# Redesigning a minibinder for an archaeal RepA

Target, archaeal replication protein RepA: MPRRMTAKVVRLNEIHTATRVAVIGAIIHKDDDKITIDDGTGPVDVMLSQDVPYEVKDVVRVIGRAYGSTIEAEIVQDANGINTDLYKRALGIIQTYHEY

Starting binder, 94 residues: DDLEDISEEELVRLFARLFNKIERKLQRLSDQEAEVIEDSKLDPGERRKKLEKIRRRHNWYMYHEFRILIEILEIIEARRRRRRRDRDRDRDRQ

Folding the sequences together gives this model.
């Protein structure tokens, strides 16, 4: 099977800018079939096809398909070692790089 | 140490290049993990072994490679704070 298209690395308030997105956020709410994550620009609901071994307060990386203000998760991964504030600052540096 | 000799513009270019390189590797590992999870033909023992290897490699990039990015980010931000401080001092002298 060919490699999947590259997901766009975005903040949660920017998931509408691409079909496939990669985001990092902290879980602030968990239900049976979804989690809600926030990176300081959210929240965003992430729909799950299967349960994940993460709980509220865990930081996760999500790759999936964006639908309006929700994400249909392809994969949810542990990202607790990532400082989400530093990650947002890193995205800010990268986004301003191309404006010149 | 060598980073102190690089201009801010070059540091930003280095940062962006490294970030994109690391992110591309992380996404390849994420796709591999999803494929292993979705592969119904894998023996459960083989699936577990593949997932453990992929997750270990992903964690290594997530935690170790991003530390280098954080160091560069902090240097960029420190230089921007110094430049802002110098600008404010020059204005106060006028």
């Amino acid at each position: 099977m060919p490699r999947r298209m590259t997901a766009k690395v975005v903040r949660l308030n920017e998931i509408h800018t691409a079909t496939r997105v990669a985001v990092i956020g902290a879980i602030i709410h968990k239900d049976d079939d979804k989690i809600t994550i926030d990176d300081g620009t959210g929240p965003v609901d992430v729909m799950l096809s299967q349960d994940v071994p993460y709980e509220v307060k865990d930081v996760v990386r999500v790759i999936g398909r964006a639908y309006g203000s929700t994400i249909e998760a392809e994969i949810v991964q542990d990202a607790n070692g990532i400082n989400t504030d530093l990650y947002k600052r890193a995205l800010g540096i990268i986004q301003t790089y191309h404006e010149y | 140490d060598d980073l102190e000799d690089i201009s801010e513009e070059e540091l930003v270019r280095l940062f962006a290049r490294l970030f994109n390189k690391i992110e591309r590797k992380l996404q390849r590992l994420s796709d591999q993990e999803a494929e292993v999870i979705e592969d119904s033909k894998l023996d459960p023992g083989e699936r577990r072994k593949k997932l453990e290897k992929i997750r270990r490699r992903h964690n290594w990039y997530m935690y170790h490679e991003f530390r280098i990015l954080i160091e560069i980010l902090e240097i960029i931000e420190a230089r921007r704070r110094r430049r802002r401080r110098d600008r404010d001092r020059d204005r106060d002298r006028q």

The binder initially laid two helices across a mixed surface. Helix 1 ran from the target's helical residues A90, I93 and I94 toward a polar region around target R4, R20, R61 and Q77. Helix 2 lay beside it, reaching target G81, I82, L86 and R89. All structures and effects on binding described here are computed estimates, not measurements.

## Round 1: E33Q/E77Q

The E33Q/E77Q variant was predicted to bind the target worse than the starting design. On helix 1, Q33 preserved the glutamate's packing on target I75 and hydrogen bond to target Q77. On helix 2, neutralizing E77 removed a salt bridge to target R89, the likelier source of the loss.

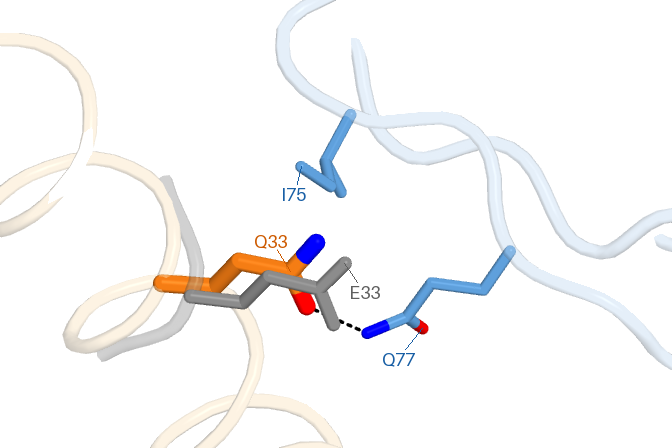
E33Q beside target I75 and Q77, with the old side chain gray, the new one orange and target residues blue. These views use one predicted model apiece and draw its polar contacts as dashes; the text counts only contacts that most of the models share.

## Round 2: E23Y/E33S/E38R

Carrying E23Y/E33S/E38R, the binder was severely impaired in predicted binding. These helix 1 changes removed the carboxylate that paired with target R61, shortened the side chain against target I75, and put a positive charge near target R4. Any could have hurt, but the complex could not be modelled reliably.

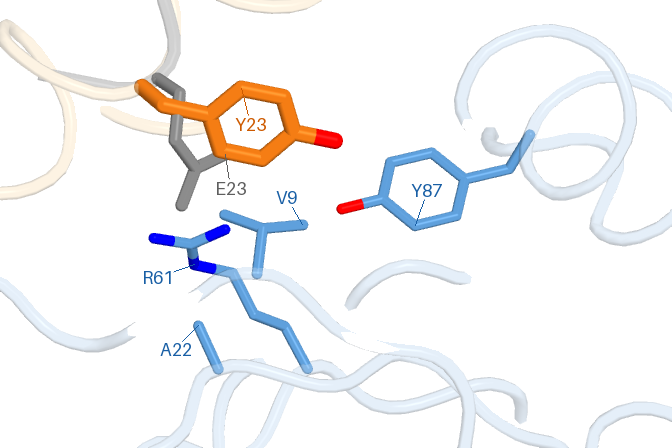
E23Y laid onto the earlier design's pose, with target V9, A22, R61 and Y87.

## Round 3: A34L/E35D

With A34L/E35D engineered in, the binder was modelled as a tighter partner and became the current lead. On helix 1, A34 had only grazed target R4, E74 and I75, whereas the larger leucine packed against them. D35 formed a salt bridge to target R4 and touched target M1, where E35 had made no lasting contact. Better filling and charge pairing may both have contributed.

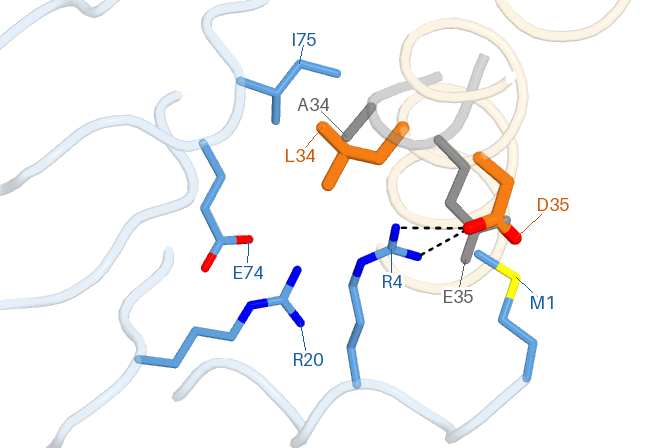
A34L/E35D with target M1, R4, R20, E74 and I75.

## Round 4: V12I/L26G/L73F

Edited by V12I/L26G/L73F, the binder was expected to bind less strongly. I12 on helix 1 still met target Y97, and F73 on helix 2 still met target R89 and I93. Glycine at 26 gave up most of leucine's contact with target R61 and may also have destabilized helix 1.

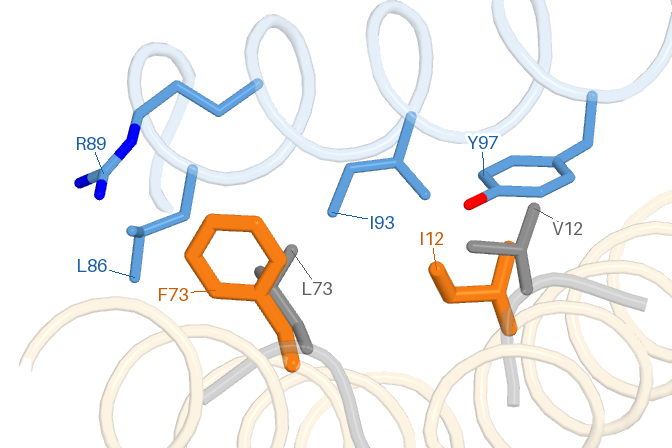
L73F and V12I with target L86, R89, I93 and Y97.

## Round 5: R13K/F19W/L26I

In predicted binding, R13K/F19W/L26I left the binder on par with the current lead, which was retained. Along helix 1, K13 kept arginine's contact with target Y97, while I26 drew away from target R61. W19 kept target Y87 and I94 but exchanged V9 and L91 for A90. Gains and losses may have cancelled.

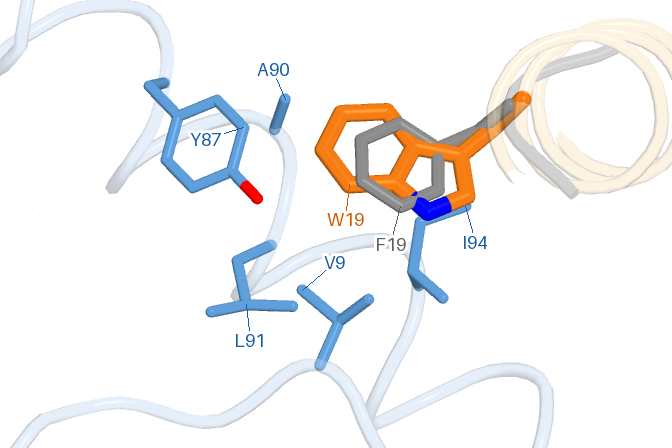
F19W with target V9, Y87, A90, L91 and I94.

## Round 6: D2R/I37M

The D2R/I37M variant was expected to bind about as well as the current lead and was not kept. Neither position 2, in the binder's opening loop, nor position 37, on helix 1, engaged the target steadily before or after.

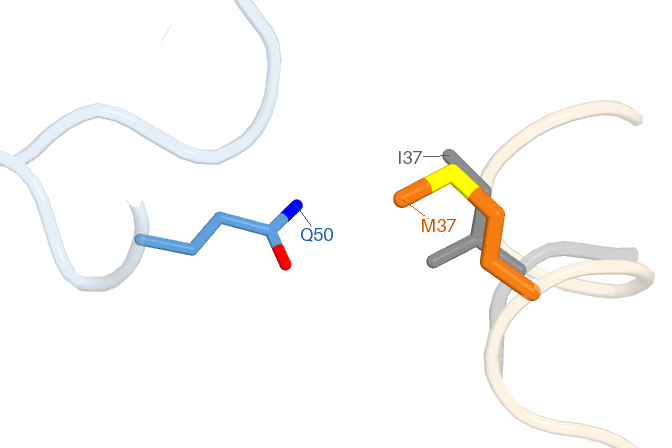
I37M near target Q50.

## Round 7: F19W/I22M/E74L

The F19W/I22M/E74L variant was predicted to bind better and became the current lead. On helix 1, W19 gave up target V9 but spread its larger ring across the hydrophobic surface of target Y87, A90, L91 and I94. Nearby M22, like the isoleucine before it, had no steady partner, and L74 on helix 2 newly brushed target R89. Because F19W had also appeared in a neutral round, the gain could not be assigned to tryptophan alone.

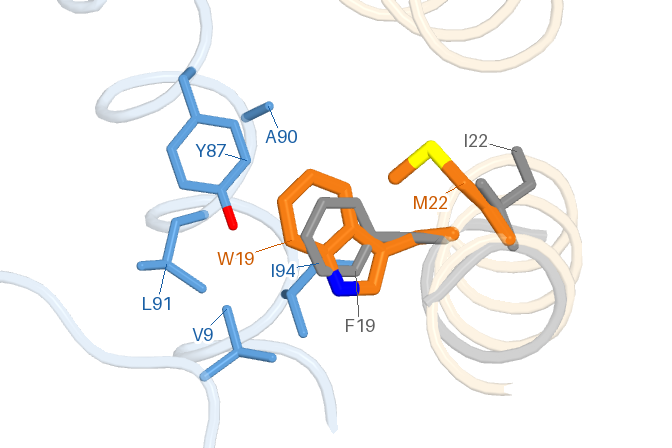
F19W and I22M with target V9, Y87, A90, L91 and I94.

## Round 8: D35F/F66R

Carrying D35F/F66R, the binder was impaired in computed binding. F35 forfeited the aspartate's salt bridge to target R4. On helix 2, F66 had packed against target I82, L86 and Y87, but arginine retained only I82. Each side chain seemed mismatched to its surroundings: a nonpolar ring replaced a charge partner, and a charge faced a nonpolar patch.

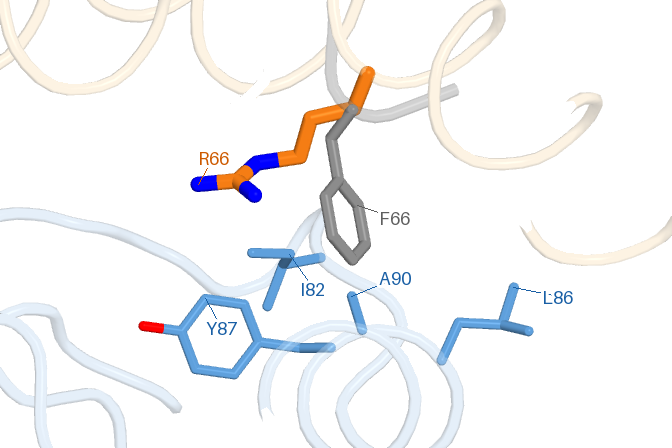
F66R with target I82, L86, Y87 and A90.

## Round 9: L26Y/F66E

With L26Y/F66E, the binder was modelled as a far looser partner. Y26, like the leucine in the current lead, only skimmed the region of target R61. E66 abandoned phenylalanine's packing and merely brushed target G81, I82 and N83, while binder S30 and H58 lost their hydrogen bonds to target R61. Together with round 8, this suggested that neither charge suited position 66.

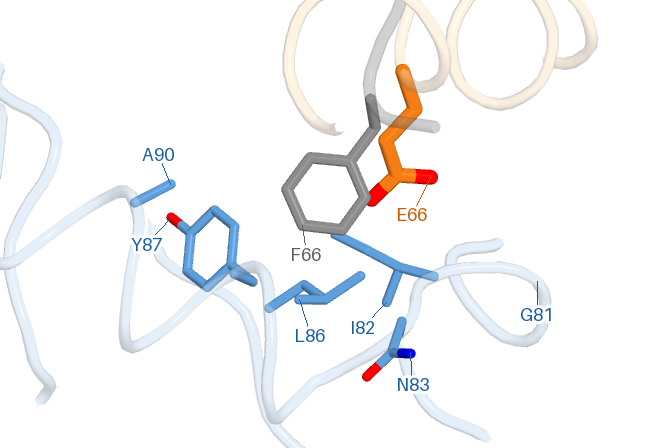
F66E with target G81, I82, N83, L86, Y87 and A90.

## Round 10: V12T/D31E

Edited by V12T/D31E, the binder was expected to bind about as strongly, and the current lead stood. T12 still rested on target Y97. Further along helix 1, E31 kept the salt bridge to target R20 and exchanged a backbone hydrogen bond to target R4 for a salt bridge. Either acid apparently suited these arginines.

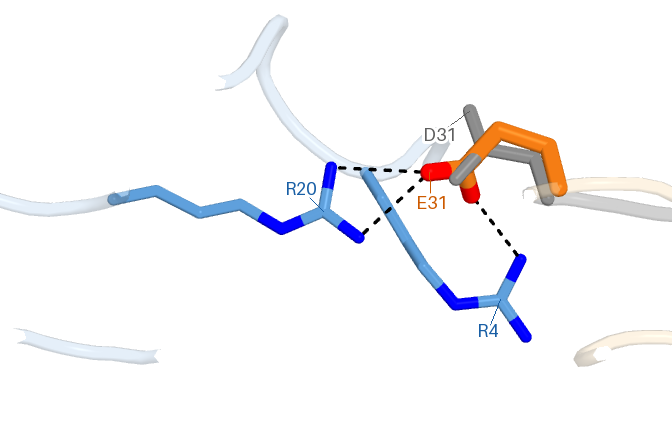
D31E with target R4 and R20.

## Round 11: F15L/Q27N/H58T

In predicted binding, F15L/Q27N/H58T made the binder far inferior to the current lead. On helix 1, L15 lost phenylalanine's packing on target A90, I93 and I94, and N27 lost glutamine's hydrogen bond to the backbone of target A7. On helix 2, T58 lost histidine's hydrogen bonds to target R61 and Q77. The whole binder shifted, so these losses could not be traced to individual shortened side chains.

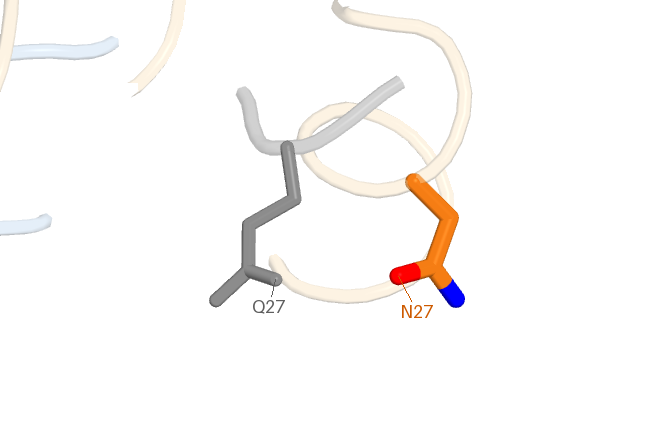
Q27N with the old binder laid onto the new pose, where no target residue is close enough to be drawn.

## Round 12: D31P/E33S

The D31P/E33S variant was expected to bind less tightly. Proline removed the salt bridge to target R20 and the backbone hydrogen bond to target R4, and it probably distorted helix 1. Serine hardly reached target I75 and lost the hydrogen bond to target Q77. Neighboring binder residues S30 and D35 also lost their polar contacts.

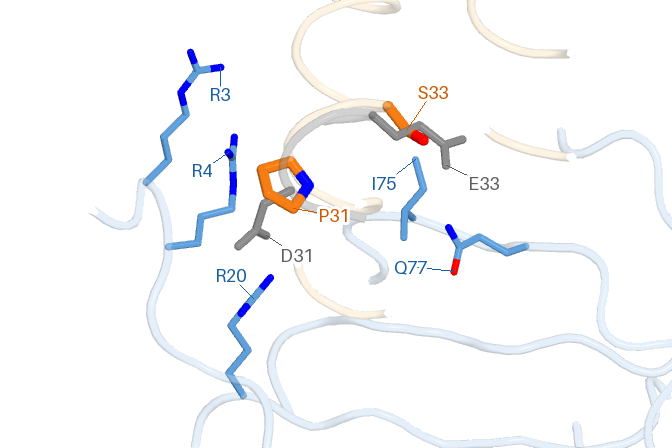
D31P/E33S with target R3, R4, R20, I75 and Q77.

## Round 13: N59Y

The N59Y variant was predicted to bind better and became the current lead. From helix 2, asparagine had scarcely reached target D78. Tyrosine packed on target D78 and N80 and hydrogen-bonded to the N80 backbone. This change was made alone, so the gain was its own, probably because a long ring with a polar tip could both cover and bond to the target loop.

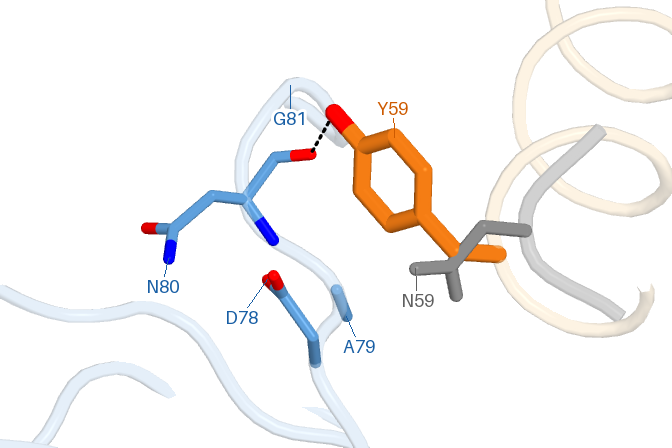
N59Y with target D78, A79, N80 and G81.

## Round 14: E33K/M62I

Carrying E33K/M62I, the binder was weaker in modelled binding. K33 still packed on target I75 but lost the hydrogen bond to target Q77, and it brought positive charge to an arginine-rich region. On helix 2, I62 kept methionine's contacts with target A79 and I82 and added G81. The charge reversal was the more plausible cause, although contacts elsewhere also rearranged.

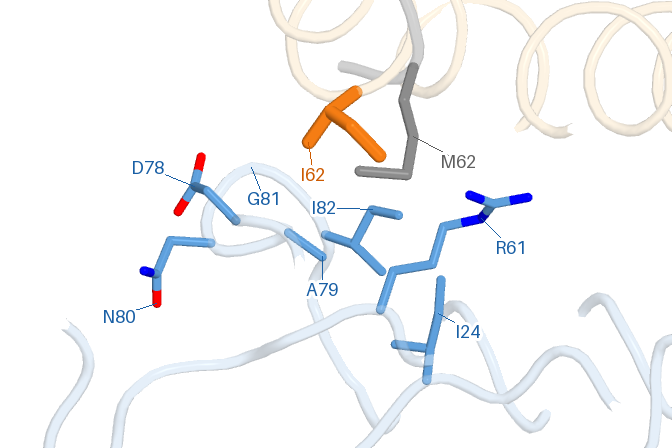
M62I with target I24, R61, D78, A79, N80, G81 and I82.

## Round 15: I37M/I76L

With I37M/I76L, the binder was modelled as an essentially unchanged partner, and neither change was kept. M37 on helix 1 now grazed target Q50 and E74, while L76 on helix 2 grazed target I93 as isoleucine had. Both positions appeared too peripheral to matter much.

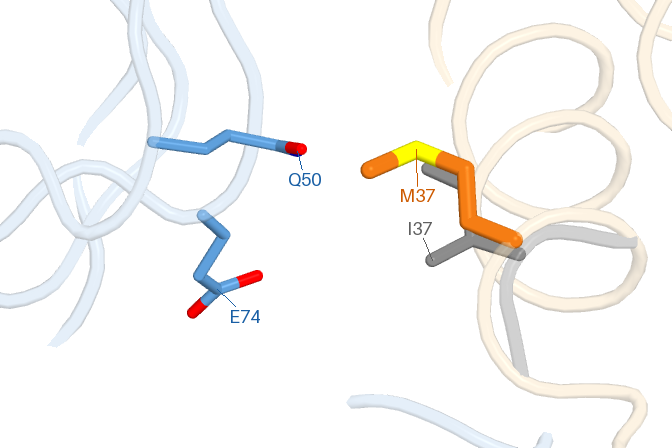
I37M with target Q50 and E74.

## Round 16: Q27L/Y63F

Edited by Q27L/Y63F, the binder was expected to bind far less strongly, and no trustworthy pose emerged. Leucine could not reproduce the hydrogen bond from Q27 to the backbone of target A7. Phenylalanine removed the hydroxyl of Y63, which lay against target G81 from helix 2. Round 11 also cast suspicion on losing Q27, but neither round isolated it.

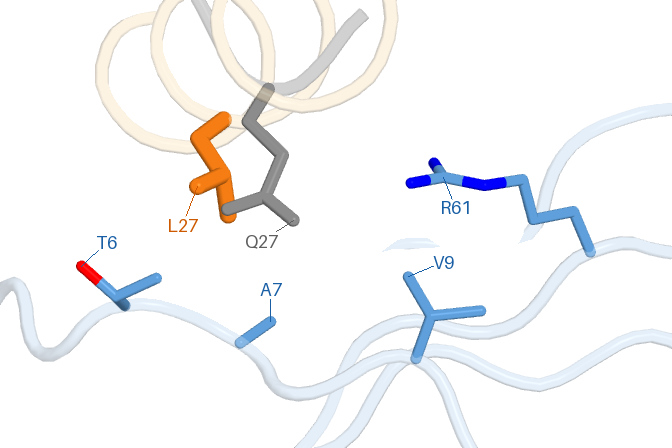
Q27L with target T6, A7, V9 and R61.

## Round 17: L34I/F66N/L73F

In predicted binding, L34I/F66N/L73F made the binder far inferior to the current lead. I34 retained target R4 and I75, and F73 added target L86 to leucine's contacts. The small, polar N66, however, surrendered target L86, Y87 and A90 and only brushed I82. Lost hydrophobic packing was the likeliest explanation, although L73F had also accompanied the decline in round 4.

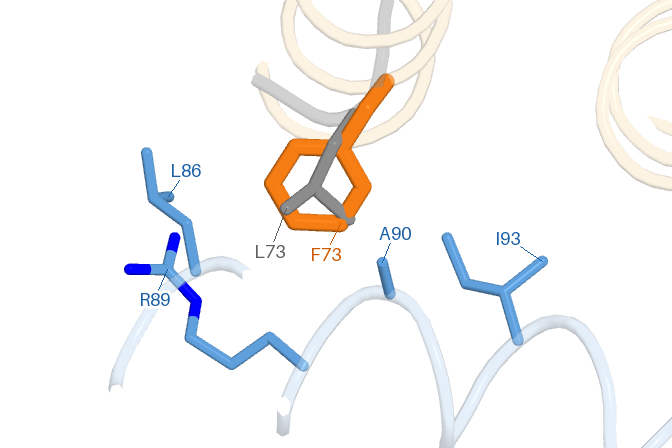
L73F with target L86, R89, A90 and I93.

## What the predictions favor

The best design came from round 13 and carried F19W/I22M/A34L/E35D/N59Y/E74L. It was predicted to bind far better than the starting design, with a confidently modelled interface.

Final binder: DDLEDISEEELVRLFARLWNKMERKLQRLSDQELDVIEDSKLDPGERRKKLEKIRRRHYWYMYHEFRILIEILLIIEARRRRRRRDRDRDRDRQ

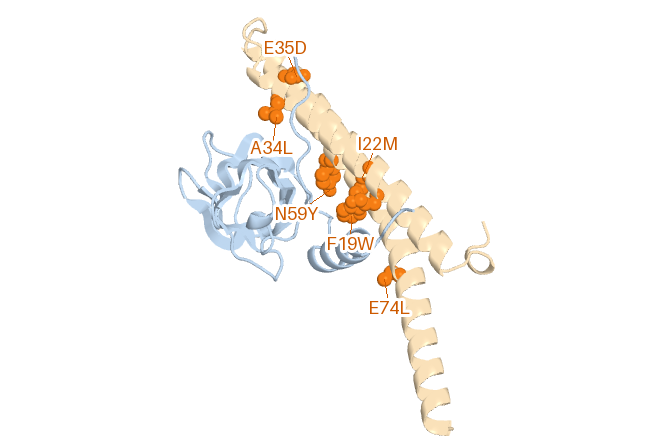
The final complex, with the target pale blue, the binder pale orange and side chains that differ from the start as orange spheres.

The predictions favor large hydrophobic side chains against the target's I82 to I94 stretch: binder F15, an aromatic ring at 19, and especially F66, supported by I70 and L73. They also favor leucine at 34 against target R4 and I75, and tyrosine at 59 against target D78 and N80.

The target's arginines appear to call for acids: binder E23 for R61, aspartate or glutamate at 31 and D35 for the R4 and R20 region, and E77 for R89. The favored hydrogen-bonding residues are binder Q27 for the target A7 backbone, S30 and H58 for target R61 and Q77, and E33 for target Q77.

The predictions argue against charged or small polar residues at 66, glycine or proline within helix 1, and shortening or stripping the polar side chains that reach the target. Most of these inferences rest on combined changes, and only Y59 showed its predicted benefit alone.